Client: The target is small ribosomal subunit protein uS19c: MTRSLKKNPFVANHLLRKIEKLNKKAEKEIIVTWSRASTIIPTMIGHTIAIHNGREHLPIYITDRMVGHKLGEFAPTLNFRGHAKNDNKSRR

The starting minibinder is: SEENLAKAREFLSDEEINKYLKIGEGYIERARREGVDSEAGAAELMDDYADELKELLKSYSEINRVKIVPALGTIAYDQLMELARSQ

This is the structural model for those sequences.
């Protein structure tokens, strides 16, 4: 088991492949996903992912402090859960 | 939902919308056949559907696809989640 949290956090395969393609081309295309349960991994940093919140897709810019959290944490179906936005943006 | 249909109609004819929604029904039937019973499984099928929609809509700009694909997809997603919860 690796240190990347409870390793084997779920990440949708389609999302992984999309990120890999965009990173290879050095492009920042907005990614649409319903996979609120996917865990944010380092290769996603710098991308904008539009995350379904039950009614619409909210575009969220991924920072290094978000790694390890689930995508759904940043597109709450309620508007009071902003704890991830208080992450320090120290390293990058 | 009617909001999502209205968003799709800004770009697509009713015939195009019906065609793409029919493709979404195929994903729902796959989920039924395979016994999908979790949000993660449903979202994976939805992301596959979205990828197919993006290919079908390749003549549109990315900005427009980001409006169209979520609208069509959410209609299917609501049904898929209802199915997944029932299985």
């Amino acid at each position: 088991m690796t240190r990347s949290l409870k390793k084997n956090p779920f990440v949708a395969n389609h999302l992984l492949r999309k990120i890999e393609k965009l990173n290879k081309k050095a492009e920042k295309e907005i990614i649409v996903t319903w996979s609120r349960a996917s865990t944010i991994i380092p290769t996603m940093i710098g991308h904008t992912i539009a995350i379904h919140n039950g009614r619409e897709h909210l575009p969220i810019y991924i920072t290094d402090r978000m790694v390890g959290h689930k995508l759904g944490e940043f597109a709450p179906t309620l508007n009071f859960r902003g704890h991830a936005k208080n992450d320090n943006k120290s390293r990058r | 939902s009617e909001e999502n249909l209205a968003k799709a109609r800004e770009f697509l004819s009713d015939e195009e919308i019906n065609k793409y929604l029919k493709i979404g029904e195929g994903y729902i039937e796959r989920a039924r056949r395979e016994g999908v019973d979790s949000e993660a499984g449903a979202a994976e099928l939805m992301d596959d559907y979205a990828d197919e929609l993006k290919e079908l809509l390749k003549s549109y700009s990315e900005i427009n696809r980001v409006k169209i694909v979520p609208a069509l997809g959410t209609i299917a997603y609501d049904q898929l989640m209802e199915l997944a919860r029932s299985q």

Consultant: All structures and binding effects here are a model's predictions, presumably reasonable but not measured.

Client: The first step is M46N. What does that substitution do?

Consultant: Met46, on the binder's third helix, rests against the target's Trp34. The change is predicted to be neutral. Asparagine still reaches that ring, so the contact apparently does not require methionine. The start remains the template, the best design so far.

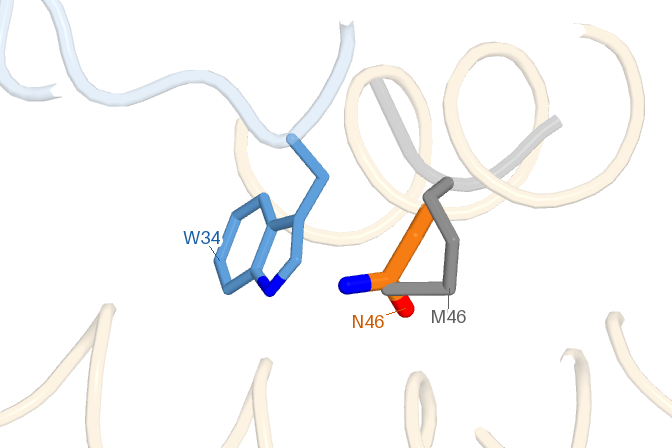
M46N beside target Trp34, with the old side chain gray, the new one orange and target residues blue. In every panel, a dashed line is a polar contact in that particular model; only those that persist from model to model count as bonds in the text.

Client: What about D47Q, next door?

Consultant: Asp47 lies against the target's His14 and Thr33, and hydrogen-bonds to Thr33 and the backbone of Trp34. The variant is predicted to bind worse. It has no reliable placement on the target, so I can only infer that a longer, uncharged side chain fits those bonds poorly.

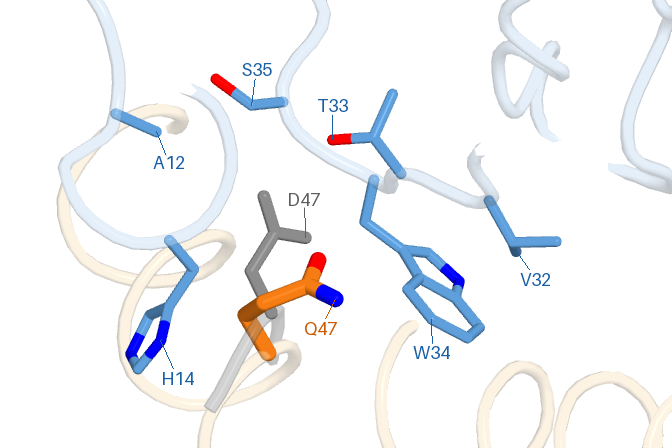
D47Q with target His14, Thr33 and Trp34.

Client: And A43L, on the same helix?

Consultant: Ala43 touches the target's Trp34 and Ser35. Leucine is predicted to be tolerated, and keeps both contacts. Binder Asp51 and Thr74 gain hydrogen bonds to target His14 and Trp34, respectively, while binder Asp47 loses its packing against Thr33 and its bond to the Trp34 backbone. These changes may cancel, and alanine stays.

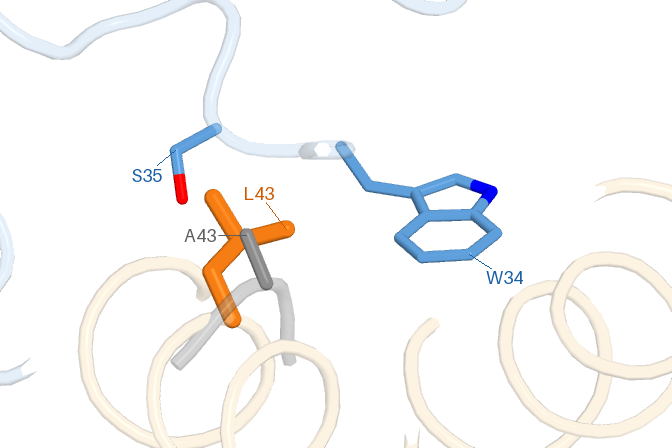
A43L next to target Trp34 and Ser35.

Client: How does T74S fare?

Consultant: Thr74, on the binder's fourth helix, leans on the target's His52. Predicted binding is about the same. Serine only grazes target Trp34, His52 and His57, which suggests that threonine's extra methyl group contributes little in this template.

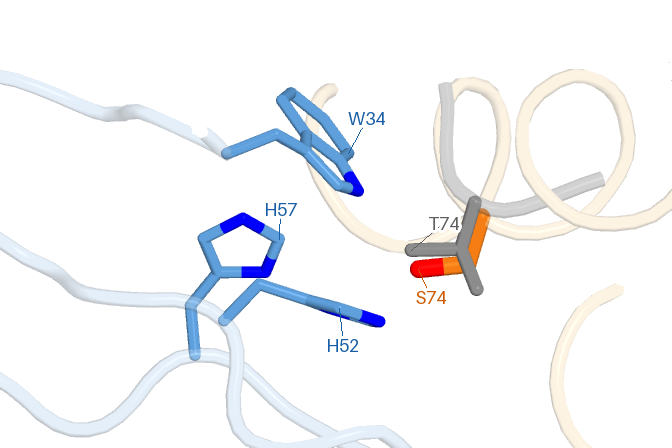
T74S among target Trp34, His52 and His57.

Client: What happens with D47P?

Consultant: This removes the aspartate that bonds to target Thr33 and the Trp34 backbone. It is predicted to be severely damaging, and no dependable bound structure emerges. Proline cannot make those side-chain bonds and, lacking a backbone NH, probably disturbs the helix too.

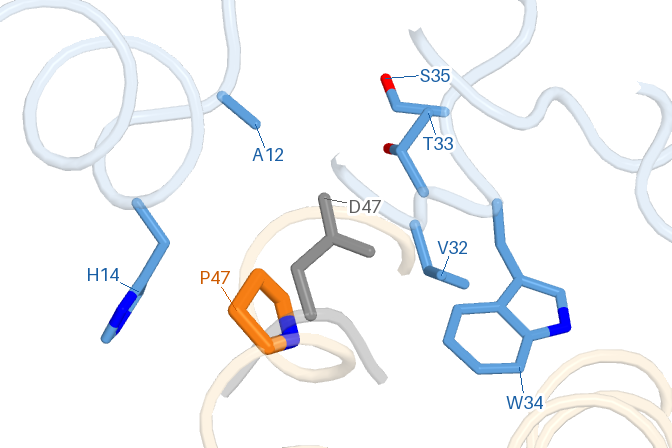
D47P with target His14, Thr33 and Trp34.

Client: And D47N?

Consultant: The same aspartate, seated against target His14 and Thr33, becomes an amide of similar size. The result is a poorer predicted binder, again with an uncertain placement. Since asparagine, glutamine and proline all fall short, the charged carboxylate itself probably matters, and Asp47 stays.

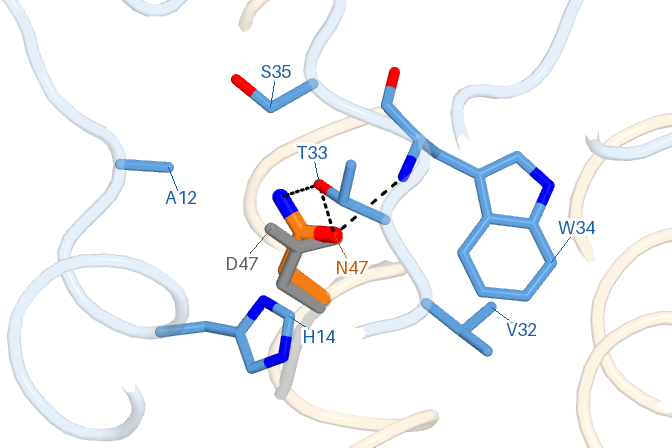
D47N near target His14, Thr33 and Trp34.

Client: What does G73E do on the fourth helix?

Consultant: Gly73 hardly reaches the target's Trp34. Glutamate is predicted to be neutral. It rests on the ring, but the binder shifts: its Glu62 loses contact with target Glu29 and the bond to the Ile30 backbone, and its Pro70 leaves target Val32. The new contact seems to be paid for elsewhere.

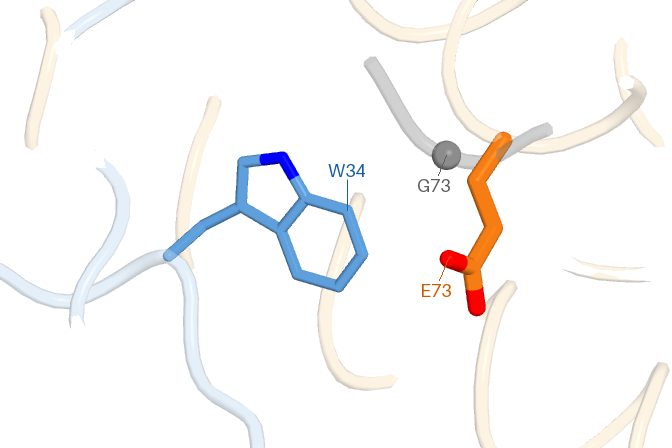
G73E beside target Trp34.

Client: How about K54Q?

Consultant: Lys54, on the third helix, sits near another positive charge, the target's Lys18. The substitution is predicted to leave binding about level. Glutamine merely brushes target Glu29, Ile30 and Val32, so it may relieve some repulsion while offering little of its own. The template is still the start.

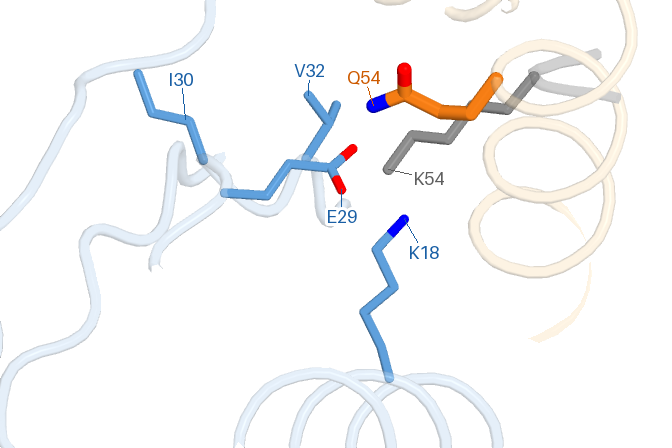
K54Q with target Lys18, Glu29, Ile30 and Val32.

Client: What comes of P70S?

Consultant: Pro70, in the fourth helix, contacts the target's Val32 and His57. The serine variant is predicted to bind far better and becomes the template. Ser70 sits against His57 and hydrogen-bonds to both its side chain and its backbone. Binder Thr74 also gains a hydrogen bond to target His52 and a contact with Arg55. A small hydroxyl group likely suits this polar spot, and removing proline may also ease the helix.

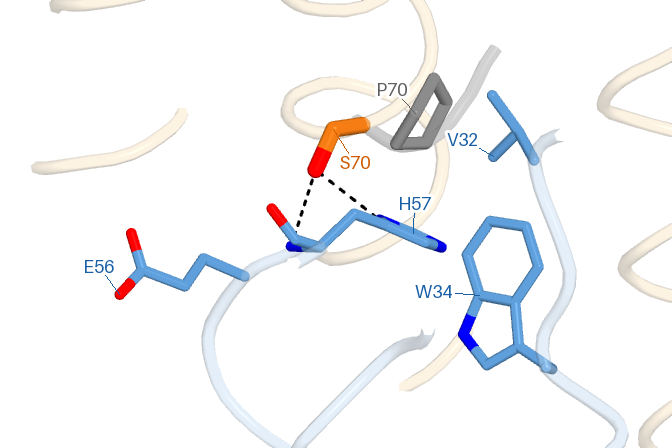
P70S among target Val32, Trp34, Glu56 and His57.

Client: On that template, what does M46K do?

Consultant: It replaces the methionine lying on target Trp34, and is predicted to impair binding greatly. Lysine still touches the ring, but binder Tyr77 loses its contact there, while binder Lys54 and Thr74 part from target Val32 and Arg55, respectively. Given that asparagine is tolerated in the earlier template, positive charge is the likely problem. Met46 stays.

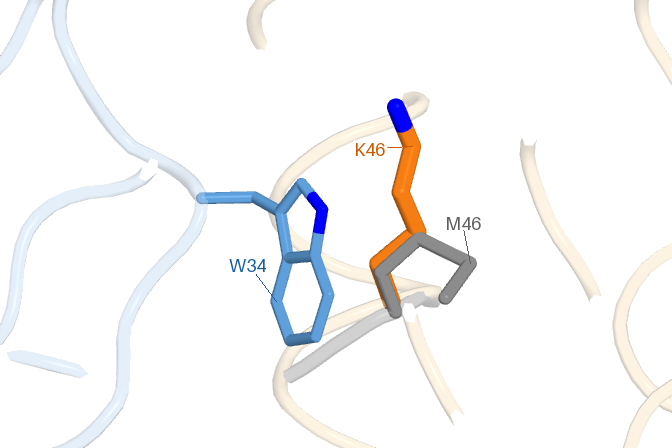
M46K beside target Trp34.

Client: The next step is D48M. Where does that residue sit?

Consultant: Asp48 is on the third helix, with no consistent contact to the target. Methionine is predicted to improve binding, and joins Ser70 in the template. It lies against target His14, which also gains hydrogen bonds with binder Glu44 and the backbone of binder Asp47, and Glu44 now touches target Asn13. In exchange, binder Ser70 loses its bond to the target's His57 backbone, and binder Thr74 leaves target Arg55. A flexible nonpolar chain on the histidine ring plausibly helps seat this part of the helix.

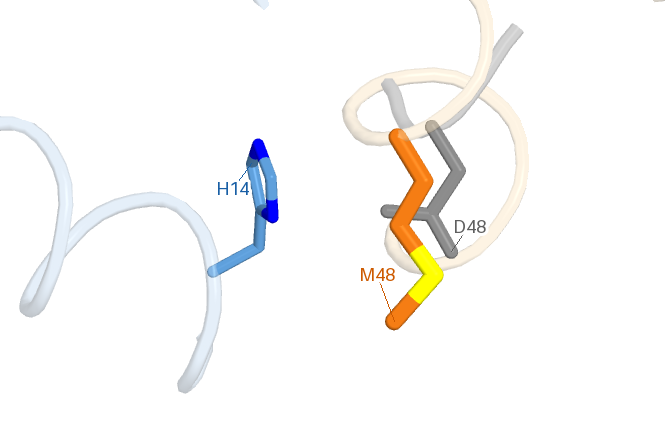
D48M next to target His14.

Client: What about S70K?

Consultant: Ser70 still touches target His57 and bonds to its side chain. Lysine is predicted to be strongly deleterious. It reaches His57 without the hydrogen bond, and binder Lys54 and Val66 lose their respective contacts with target Val32 and Ile30. The site seems to favor a short hydrogen-bonding side chain, which neither lysine nor proline offers, so serine stays.

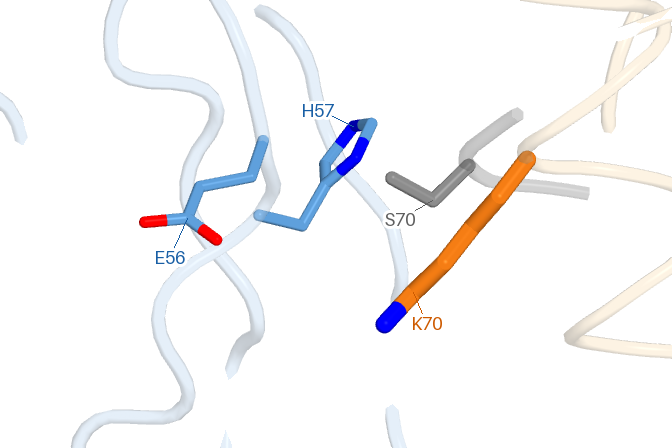
S70K with target Glu56 and His57.

Client: And M46V?

Consultant: The methionine on target Trp34 gives way to a shorter, branched residue, which is predicted to be tolerated. Valine keeps the contact and binder Ala50 now meets the ring too, while binder Thr74 loses its bond to target His52. That looks like an even trade, and the template is unchanged.

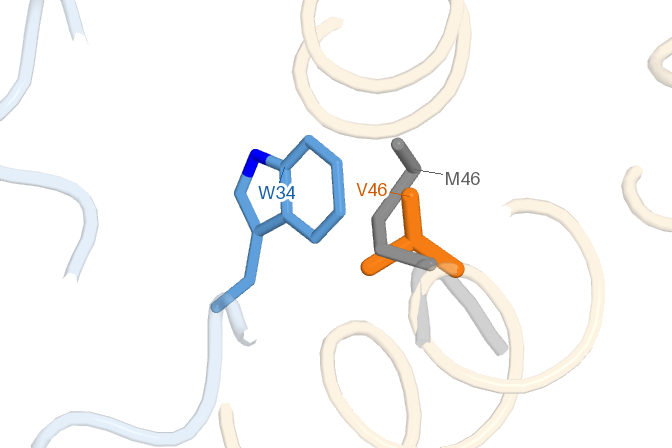
M46V beside target Trp34.

Client: How does M46N behave with Ser70 and Met48 present?

Consultant: Met46 has the same partner, target Trp34, and the substitution is again predicted to be neutral. Both Asn46 and binder Ala50 touch the ring. Various uncharged residues evidently fit here, but without a clear advantage, so methionine is kept.

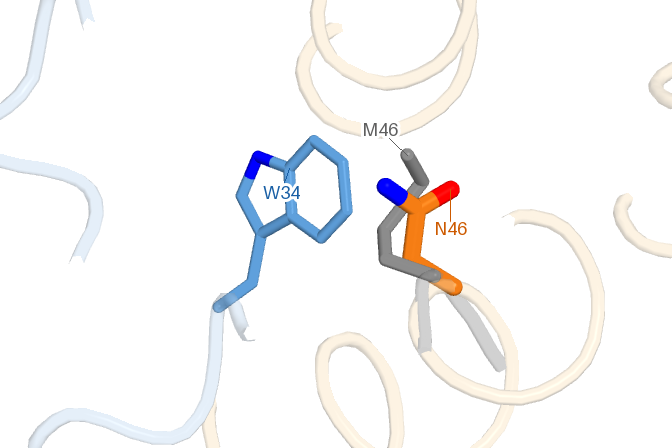
M46N next to target Trp34.

Client: What does A76L do?

Consultant: Ala76, on the fourth helix, has no lasting contact with the target. Predicted binding hardly changes. Leucine finds no partner either, which probably explains the result, although binder Ser70 regains its bond to the target's His57 backbone. It is not carried forward.

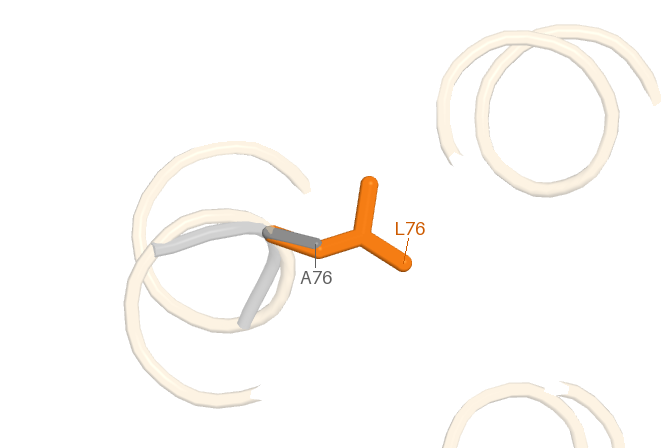
A76L, with no target residue near enough to draw.

Client: And E62Y?

Consultant: Glu62, on the fourth helix, touches target Ile30 and hydrogen-bonds to its backbone. The tyrosine variant is predicted to bind worse. It keeps both interactions and adds contact with target Glu29, but binder Val66 comes away from Ile30. The bulky ring may displace that neighbor, though the contacts do not fully explain the loss.

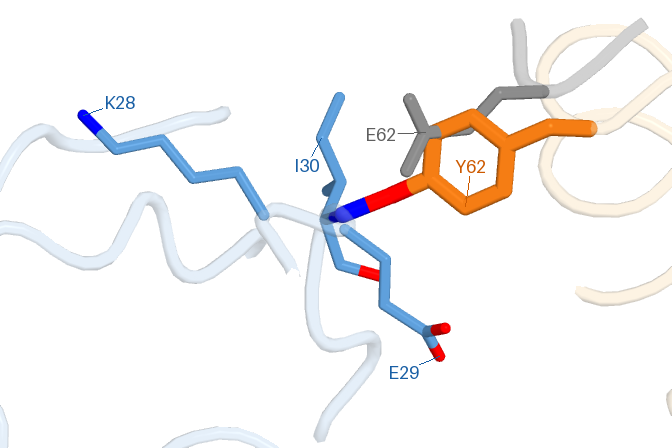
E62Y with target Lys28, Glu29 and Ile30.

Client: Which design is best overall?

Consultant: The one carrying P70S and D48M. It is predicted to bind far better than the start, with a confidently modelled interface: SEENLAKAREFLSDEEINKYLKIGEGYIERARREGVDSEAGAAELMDMYADELKELLKSYSEINRVKIVSALGTIAYDQLMELARSQ

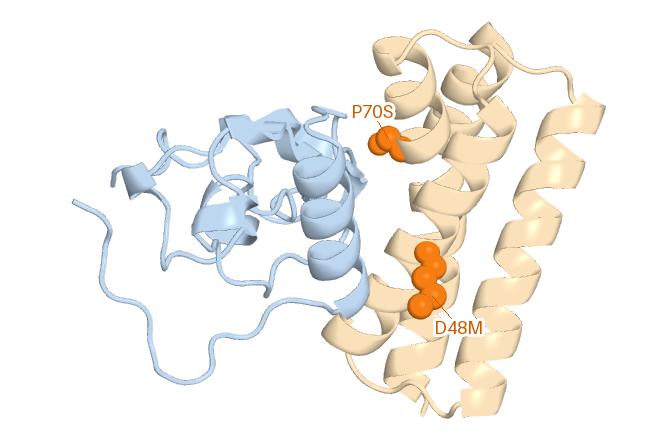
The whole final complex, with the target pale blue, the binder pale orange and the side chains changed by P70S and D48M as orange spheres.

Client: So what does this target want from a binder?

Consultant: The predictions favor aspartate at binder position 47, bonding to target Thr33 and the Trp34 backbone; a small hydroxyl at 70 for target His57; and a nonpolar chain such as methionine at 48, against target His14.

Around these, the modelled binder surrounds target Trp34 with Ala43, Met46 and Tyr77, and meets target Ile30 with Glu62 and Val66. Its Glu3, Asp51 and Lys54 form salt bridges with target Arg55, Lys18 and Glu29, respectively, though no step isolates the worth of those bridges.

Position 46 accepts each uncharged residue tried, and the substitutions at 43, 54, 73, 74 and 76 make little predicted difference in their templates. The predictions argue against replacing Asp47, even with a similar amide, and against lysine at 46, proline or lysine at 70, and tyrosine at 62.